Mutating a minibinder against a galectin

The target was a tetrapod galectin: MSKFEVRDLDIHKGQTMKIKGQIAGHAQGFSINLGKSSSDLGLHFNPRLNDSVIVCNSKKGDSWGSEERHNHMSFHKGSDIKFSVQLHGDKFEVKLPDGHEISFPNRHGYDKITYMSVEGDFKVTSFKYD

The starting minibinder was: DKFKEEYNNAVNIAKDLLESQGPNKEIEIYLRVKGKDGKEIDIPIYRKGKFAIKEALKQLAKAPSLSLTEIIDLIKN

The two are predicted to dock like this:
């Protein structure tokens, strides 16, 4: 399973990350990780397709924080999707493919994102921010 | 083949990020693949202000599932 990883990003508070990709027909789930490093994440965004739940968490020093779960699901196996993520001062805001928004607290107080990775059965085809 | 598709896709994502961020020689982009022994290898896509073809080829030599033809095709890009 391949993992797409970007280091030394310069995405600032207020900017919107726009993500497009393809979910495999057999996908059980995928994750988008945003933060400072693989050990320090402000947002681990994990749609679990088999469980119809989106799990969000943070990570600091390789230790996971407390999970938050969201039952609204608009990611579907075998589909082409687009969604976006925006960092605010107090939260990450995720706009799902159908336009529904979920949020996750900015527990570590990040003012910019310098790291991202993508794991699971999701092929990113576009990643832009403005 | 599957790896070539993933590599070319990663190059396209790198172009998207560079368009969003502007010229930035500090950004580093990797595609992590699993070799047949189960160990993960980081294949560099973009480093030090340029696409990292030569470094990618060095890491691909550690991924024995790739053929010589696949390696040559990467050099041509």
């Amino acid at each position: 399973m391949s993992k797409f990883e970007v280091r030394d990003l310069d995405i600032h508070k207020g900017q919107t990350m726009k993500i497009k990709g393809q979910i495999a027909g057999h996908a059980q789930g995928f994750s988008i990780n945003l933060g400072k490093s693989s050990s320090d994440l402000g947002l681990h965004f994990n749609p679990r397709l088999n469980d119809s739940v989106i799990v969000c968490n943070s990570k600091k020093g390789d230790s996971w924080g407390s999970e938050e779960r969201h039952n609204h699901m608009s990611f579907h196996k075998g589909s082409d999707i687009k969604f976006s993520v925006q960092l605010h001062g107090d939260k990450f805001e995720v706009k799902l493919p159908d336009g529904h928004e979920i949020s996750f607290p900015n527990r570590h107080g990040y003012d910019k994102i310098t790291y991202m990775s993508v794991e699971g059965d999701f092929k990113v085809t576009s990643f832009k921010y403005d | 083949d599957k790896f070539k598709e993933e590599y070319n896709n990663a190059v396209n994502i790198a172009k998207d990020l560079l368009e969003s961020q502007g010229p930035n020689k500090e950004i580093e982009i990797y595609l992590r693949v699993k070799g047949k022994d189960g160990k993960e290898i980081d294949i560099p896509i973009y480093r030090k202000g340029k696409f990292a073809i030569k470094e990618a080829l060095k890491q691909l030599a550690k991924a024995p599932s790739l053929s010589l033809t696949e390696i040559i095709d990467l050099i041509k890009n």

Every gain, loss or lack of change described here, like every structure, was computed rather than measured.

The first mutant carried Ile27→Tyr, and predicted binding deteriorated versus its parent, the starting design. In a binder loop, Ile27 had only grazed target Arg7, Asp8 and Leu9. The mutant could not be placed reliably on the target, so its contacts offered no explanation, and it was discarded.

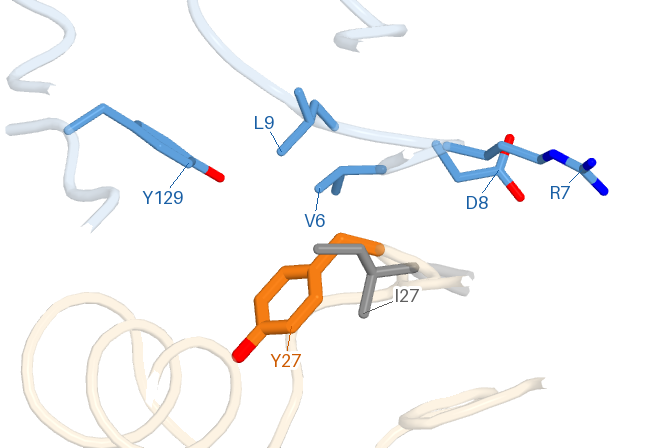
Ile27→Tyr, with the old side chain gray, the new one orange, and target Val6, Arg7, Asp8, Leu9 and Tyr129 blue. Only one of the repeated predictions is pictured each time, with dashes for its possible hydrogen bonds; the text follows the consensus of the predictions, so the two can differ.

The Asp42→Phe mutant was expected to bind about as well as the parent. On the binder's second strand, Asp42 had formed a salt bridge with target Arg7 but sat near the like-charged Glu5. Phenylalanine packed against Glu5 instead. Losing an attraction and a repulsion together may have evened out, and the parent stayed.

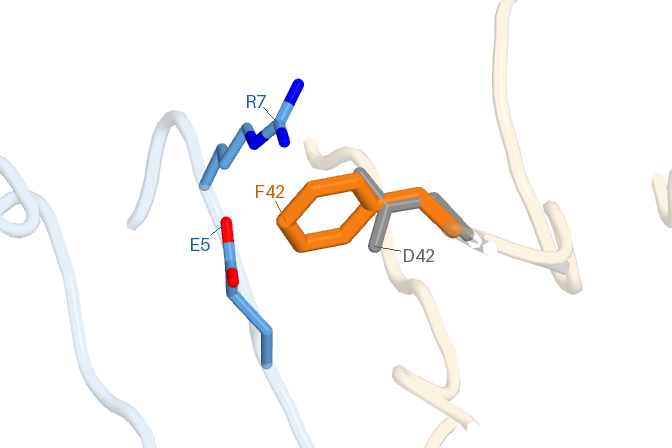
Asp42→Phe beside target Glu5 and Arg7.

For Asp16→Glu, the computed call was that binding went up. Both side chains, on the binder's first helix, hydrogen-bonded to target Ser126 and the Phe127 backbone, but packing shifted from target Lys128 to Ser126. Glutamate's extra methylene perhaps let it reach those partners more comfortably. This mutant became the parent.

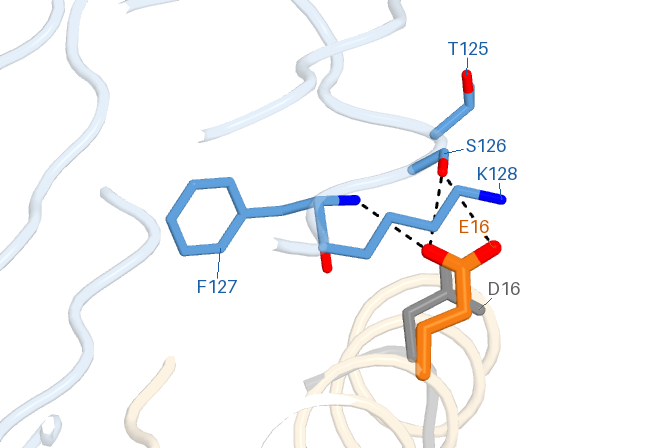
Asp16→Glu beside target Ser126, Phe127 and Lys128.

The takeaway for Gln21→Val with Lys34→Gln was that predicted binding held steady. Binder Gln21 had packed against target Leu9, Asp10 and Tyr129, hydrogen-bonding to Tyr129 and the Asp10 backbone. Valine kept only the Tyr129 packing, while binder Gln34 brushed target Met1. New packing between binder Ile27 and target Leu9 may have compensated. Neither mutation was kept.

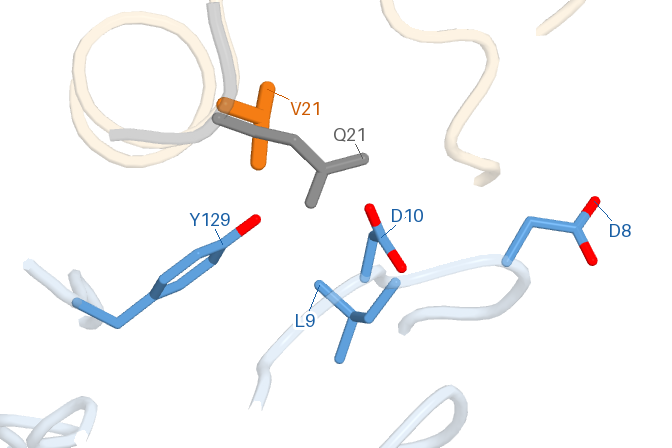
Gln21→Val beside target Leu9, Asp10 and Tyr129.

With Ile13→Tyr, Leu17→Trp and Ile27→Arg, modelled binding deteriorated sharply versus the parent. From the binder's helix, Ile13 had rested on target Phe4, Val124 and Thr125, and Leu17 on target Val6, Phe127 and Tyr129. Large rings plausibly overfilled this mostly hydrophobic patch, but no dependable complex emerged and the loop arginine could also have contributed. All were dropped.

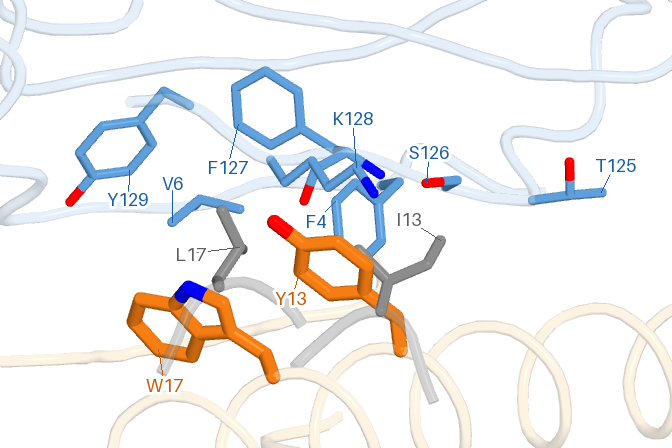
Ile13→Tyr and Leu17→Trp, laid onto the parent's pose, near target Phe4, Val6, Phe127 and Tyr129.

The mutant combining Ser20→Met, Gln21→Leu and Ile27→Gln was predicted to bind far less avidly than the parent. Binder Ser20 and Gln21 had both hydrogen-bonded to target Tyr129, bonds that their nonpolar replacements were ill suited to keep. The mutant's placement was uncertain, however, and no single mutation could be blamed. The parent remained.

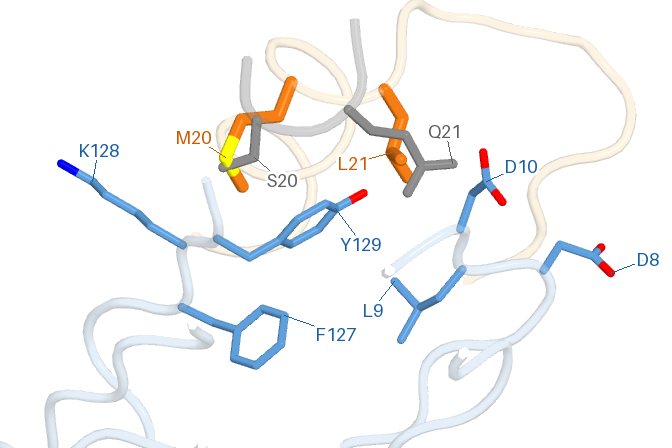
Ser20→Met and Gln21→Leu near target Leu9, Asp10, Lys128 and Tyr129.

For Ser20→Ile alone, the prediction was that binding rose. Isoleucine gave up serine's hydrogen bond to the target's Tyr129 backbone but packed against Lys128 as well as Tyr129. Covering more nonpolar surface apparently outweighed the lost bond. Along the helix, binder Ile13 gained target Ser126, and binder Asn9 traded target Lys123 and Val124 for Thr125. Ile20 was carried forward.

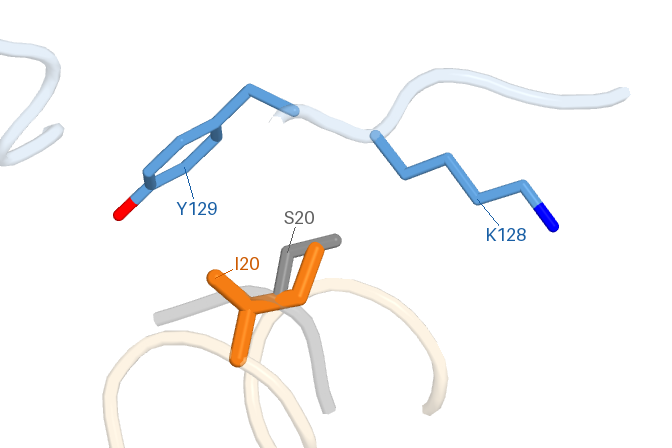
Ser20→Ile beside target Lys128 and Tyr129.

The upshot for Glu19→Lys, Ile27→Leu and Ile29→Val was that predicted binding improved. Binder position 19 still had no lasting target contact, Leu27 only skimmed the surface, and Val29 lay against target Phe4 and Val6 as isoleucine had. Elsewhere, binder Gln21 gained a hydrogen bond to the target's Asp8 backbone, while binder Glu16 exchanged its hydrogen bonds for packing against target Lys128. These shifts did not clearly explain the gain. All three mutations entered the parent.

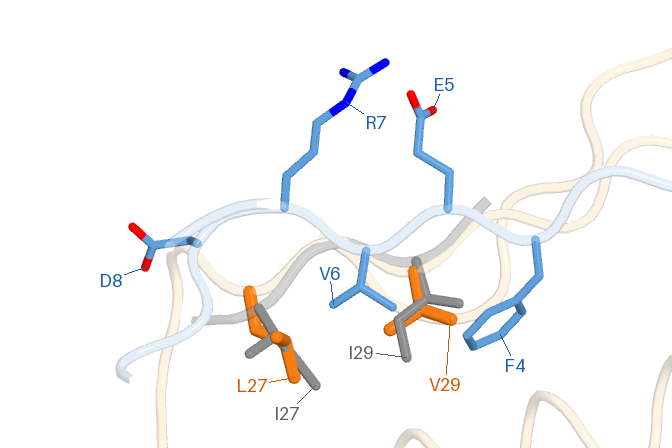
Ile27→Leu and Ile29→Val near target Phe4, Val6, Arg7 and Asp8.

With Asn9→Phe and Gln21→Leu, computed binding fell far below the parent's. Binder Asn9 had touched target Thr125, and binder Gln21 had hydrogen-bonded to target Tyr129 and the backbone of Asp8 and Asp10. No trustworthy arrangement was found, and the pair was rejected. Leu21 had now appeared in two large losses, though never alone.

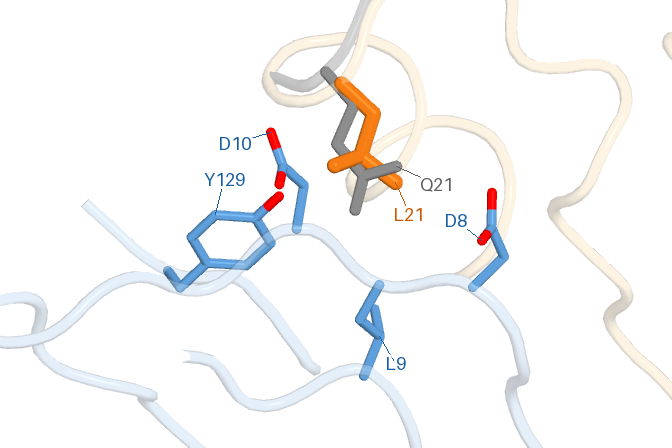
Gln21→Leu, laid onto the parent's pose, near target Asp8, Leu9, Asp10 and Tyr129.

The mutant with Ile20→Phe and Gln21→Tyr was expected to bind much less avidly than the parent. These neighboring helix positions had both leaned on target Tyr129. Two aromatic rings may have crowded that spot, although the modelled complex was too uncertain to show it. Neither was retained.

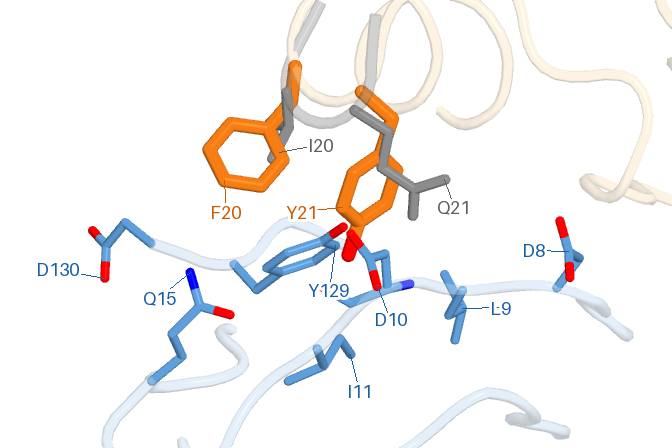
Ile20→Phe and Gln21→Tyr, laid onto the parent's pose, near target Leu9, Asp10, Tyr129 and Asp130.

For Ile20→Ser, Glu28→Phe and Arg32→Lys, the computed call was that binding went far down. Serine regained its bond to the target's Tyr129 backbone but lost the Lys128 packing, and phenylalanine forfeited binder Glu28's salt bridge to target Arg7. Backbone pairing between the binder's first strand and the target survived, and binder Lys32 gained a salt bridge to target Glu5 while lying near the like-charged Arg7. Undoing Ile20 probably contributed, but its share was not isolated. The parent stood.

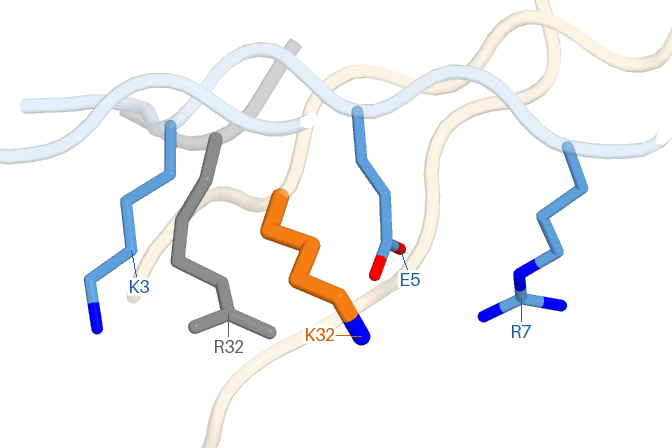
Arg32→Lys beside target Lys3, Glu5 and Arg7.

The takeaway for Glu16→Asp, Ile20→Leu and Glu26→Asn was that modelled binding held steady. Each replacement kept its predecessor's target partners: Lys128 for position 16, Lys128 and Tyr129 for 20, and Asp8 for 26. Glutamate's reach perhaps mattered less now that its hydrogen bonds were gone. The mutations were not adopted.

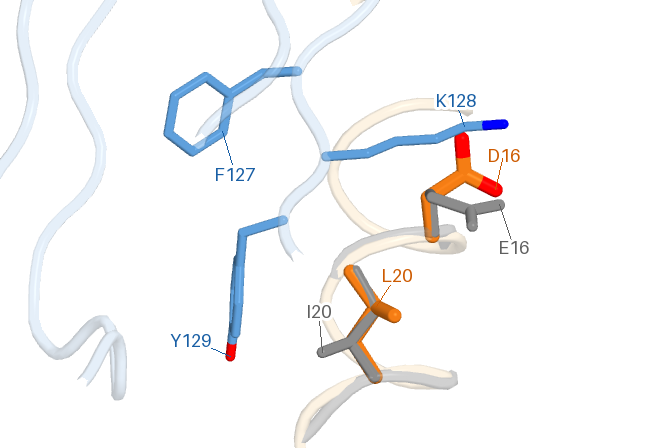
Glu16→Asp and Ile20→Leu near target Phe127, Lys128 and Tyr129.

With Ala10→Leu, predicted binding deteriorated versus the parent. Both side chains sat against target Phe4, but binder Asn9 lost touch with target Thr125, suggesting that the added bulk nudged the helix. A new salt bridge from binder Arg32 to target Glu5 evidently did not make up the difference. Alanine stayed.

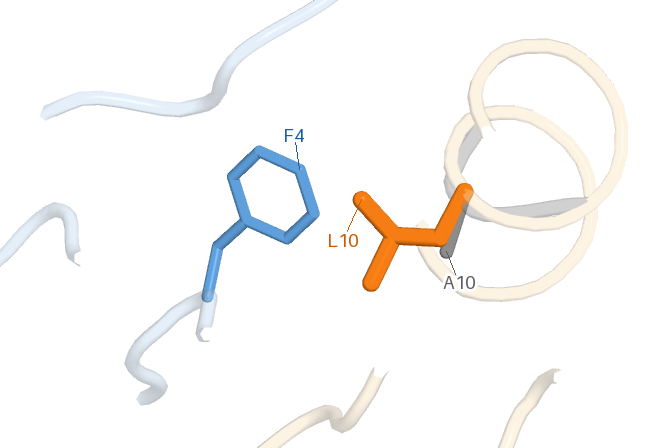
Ala10→Leu beside target Phe4.

The mutant carrying Asn9→His, Leu17→Trp and Arg32→Glu was predicted to bind far less avidly than the parent. Binder Leu17 had nestled among target Val6, Leu9, Phe127 and Tyr129, where tryptophan again may have been too large. Without a credible complex, effects at position 9, beside target Thr125, or from reversing the charge at 32, beside target Lys3, could not be excluded. The mutant was set aside.

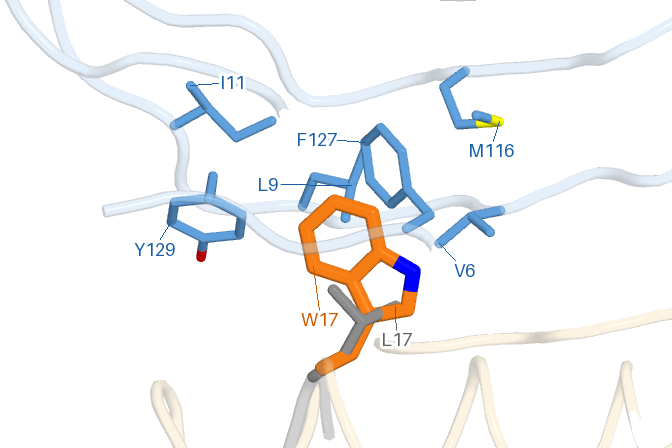
Leu17→Trp, laid onto the parent's pose, among target Val6, Leu9, Phe127 and Tyr129.

For Gln21→Trp, the prediction was that binding dropped steeply. The mutant had no reliable placement and was discarded. Because valine had earlier been tolerated without glutamine's hydrogen bonds, poor fit between the target's Asp8–Asp10 loop and Tyr129 seemed a likelier cause than lost bonds alone.

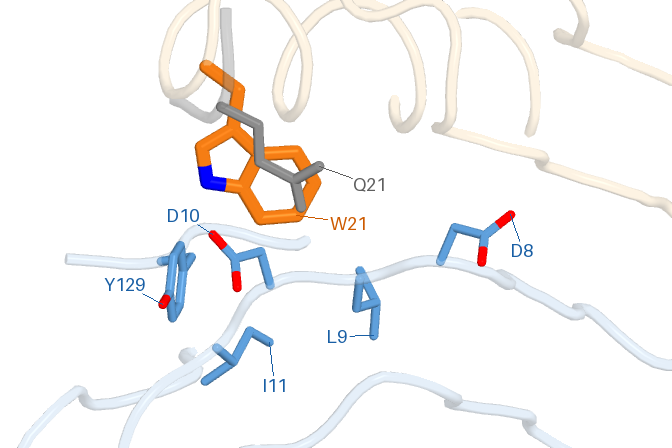
Gln21→Trp beside target Asp8, Leu9, Asp10 and Tyr129.

The upshot for Tyr30→Arg with Leu31→Val was that computed binding improved. On the binder's first strand, arginine kept tyrosine's backbone hydrogen bond with target Glu5 and added packing and a salt bridge to that residue. Valine settled against target Phe4, whereas leucine had merely grazed target Lys3. Binder Glu28 lost its salt bridge to target Arg7. Either the charge pairing or the hydrophobic contact could have driven the gain, and both mutations were kept.

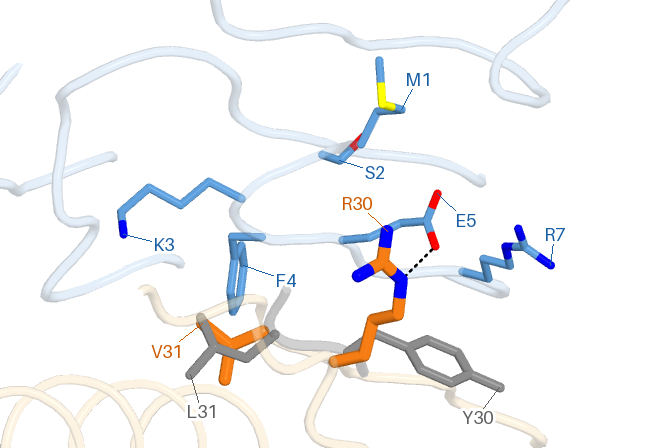
Tyr30→Arg and Leu31→Val near target Lys3, Phe4, Glu5 and Arg7.

That mutant was the best design overall, with a confidently modelled interface and predicted binding far better than the starting design's. It carried Asp16→Glu, Glu19→Lys, Ser20→Ile, Ile27→Leu, Ile29→Val, Tyr30→Arg and Leu31→Val.

Its sequence was: DKFKEEYNNAVNIAKELLKIQGPNKELEVRVRVKGKDGKEIDIPIYRKGKFAIKEALKQLAKAPSLSLTEIIDLIKN

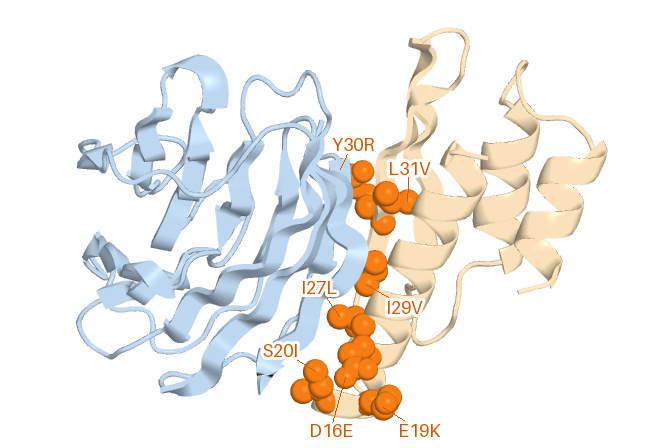
The final complex, with the target pale blue, the binder pale orange and side chains that differ from the start as orange spheres.

The predictions favored a binder that met this galectin with a strand and a helix. On the strand, positions 28, 30 and 32 paired backbone to backbone with target Arg7, Glu5 and Lys3. The favored combination put valines at 29 and 31 against target Phe4, and arginine at 30 opposite target Glu5. On the helix, aliphatic side chains at 13, 17 and 20 covered the surface running from target Phe4 to Tyr129, with isoleucine or leucine serving at 20. Position 10 did better small, 16 suited glutamate at least as well as aspartate, and glutamine at 21 bonded to the target's loop.

The predictions argued most directly against leucine at binder position 10, tryptophan at 21 and tyrosine at 27. Aromatic rings at 9, 13, 17, 20 and 28, and leucine or tyrosine at 21, also looked worth avoiding, though these were only tested alongside other mutations.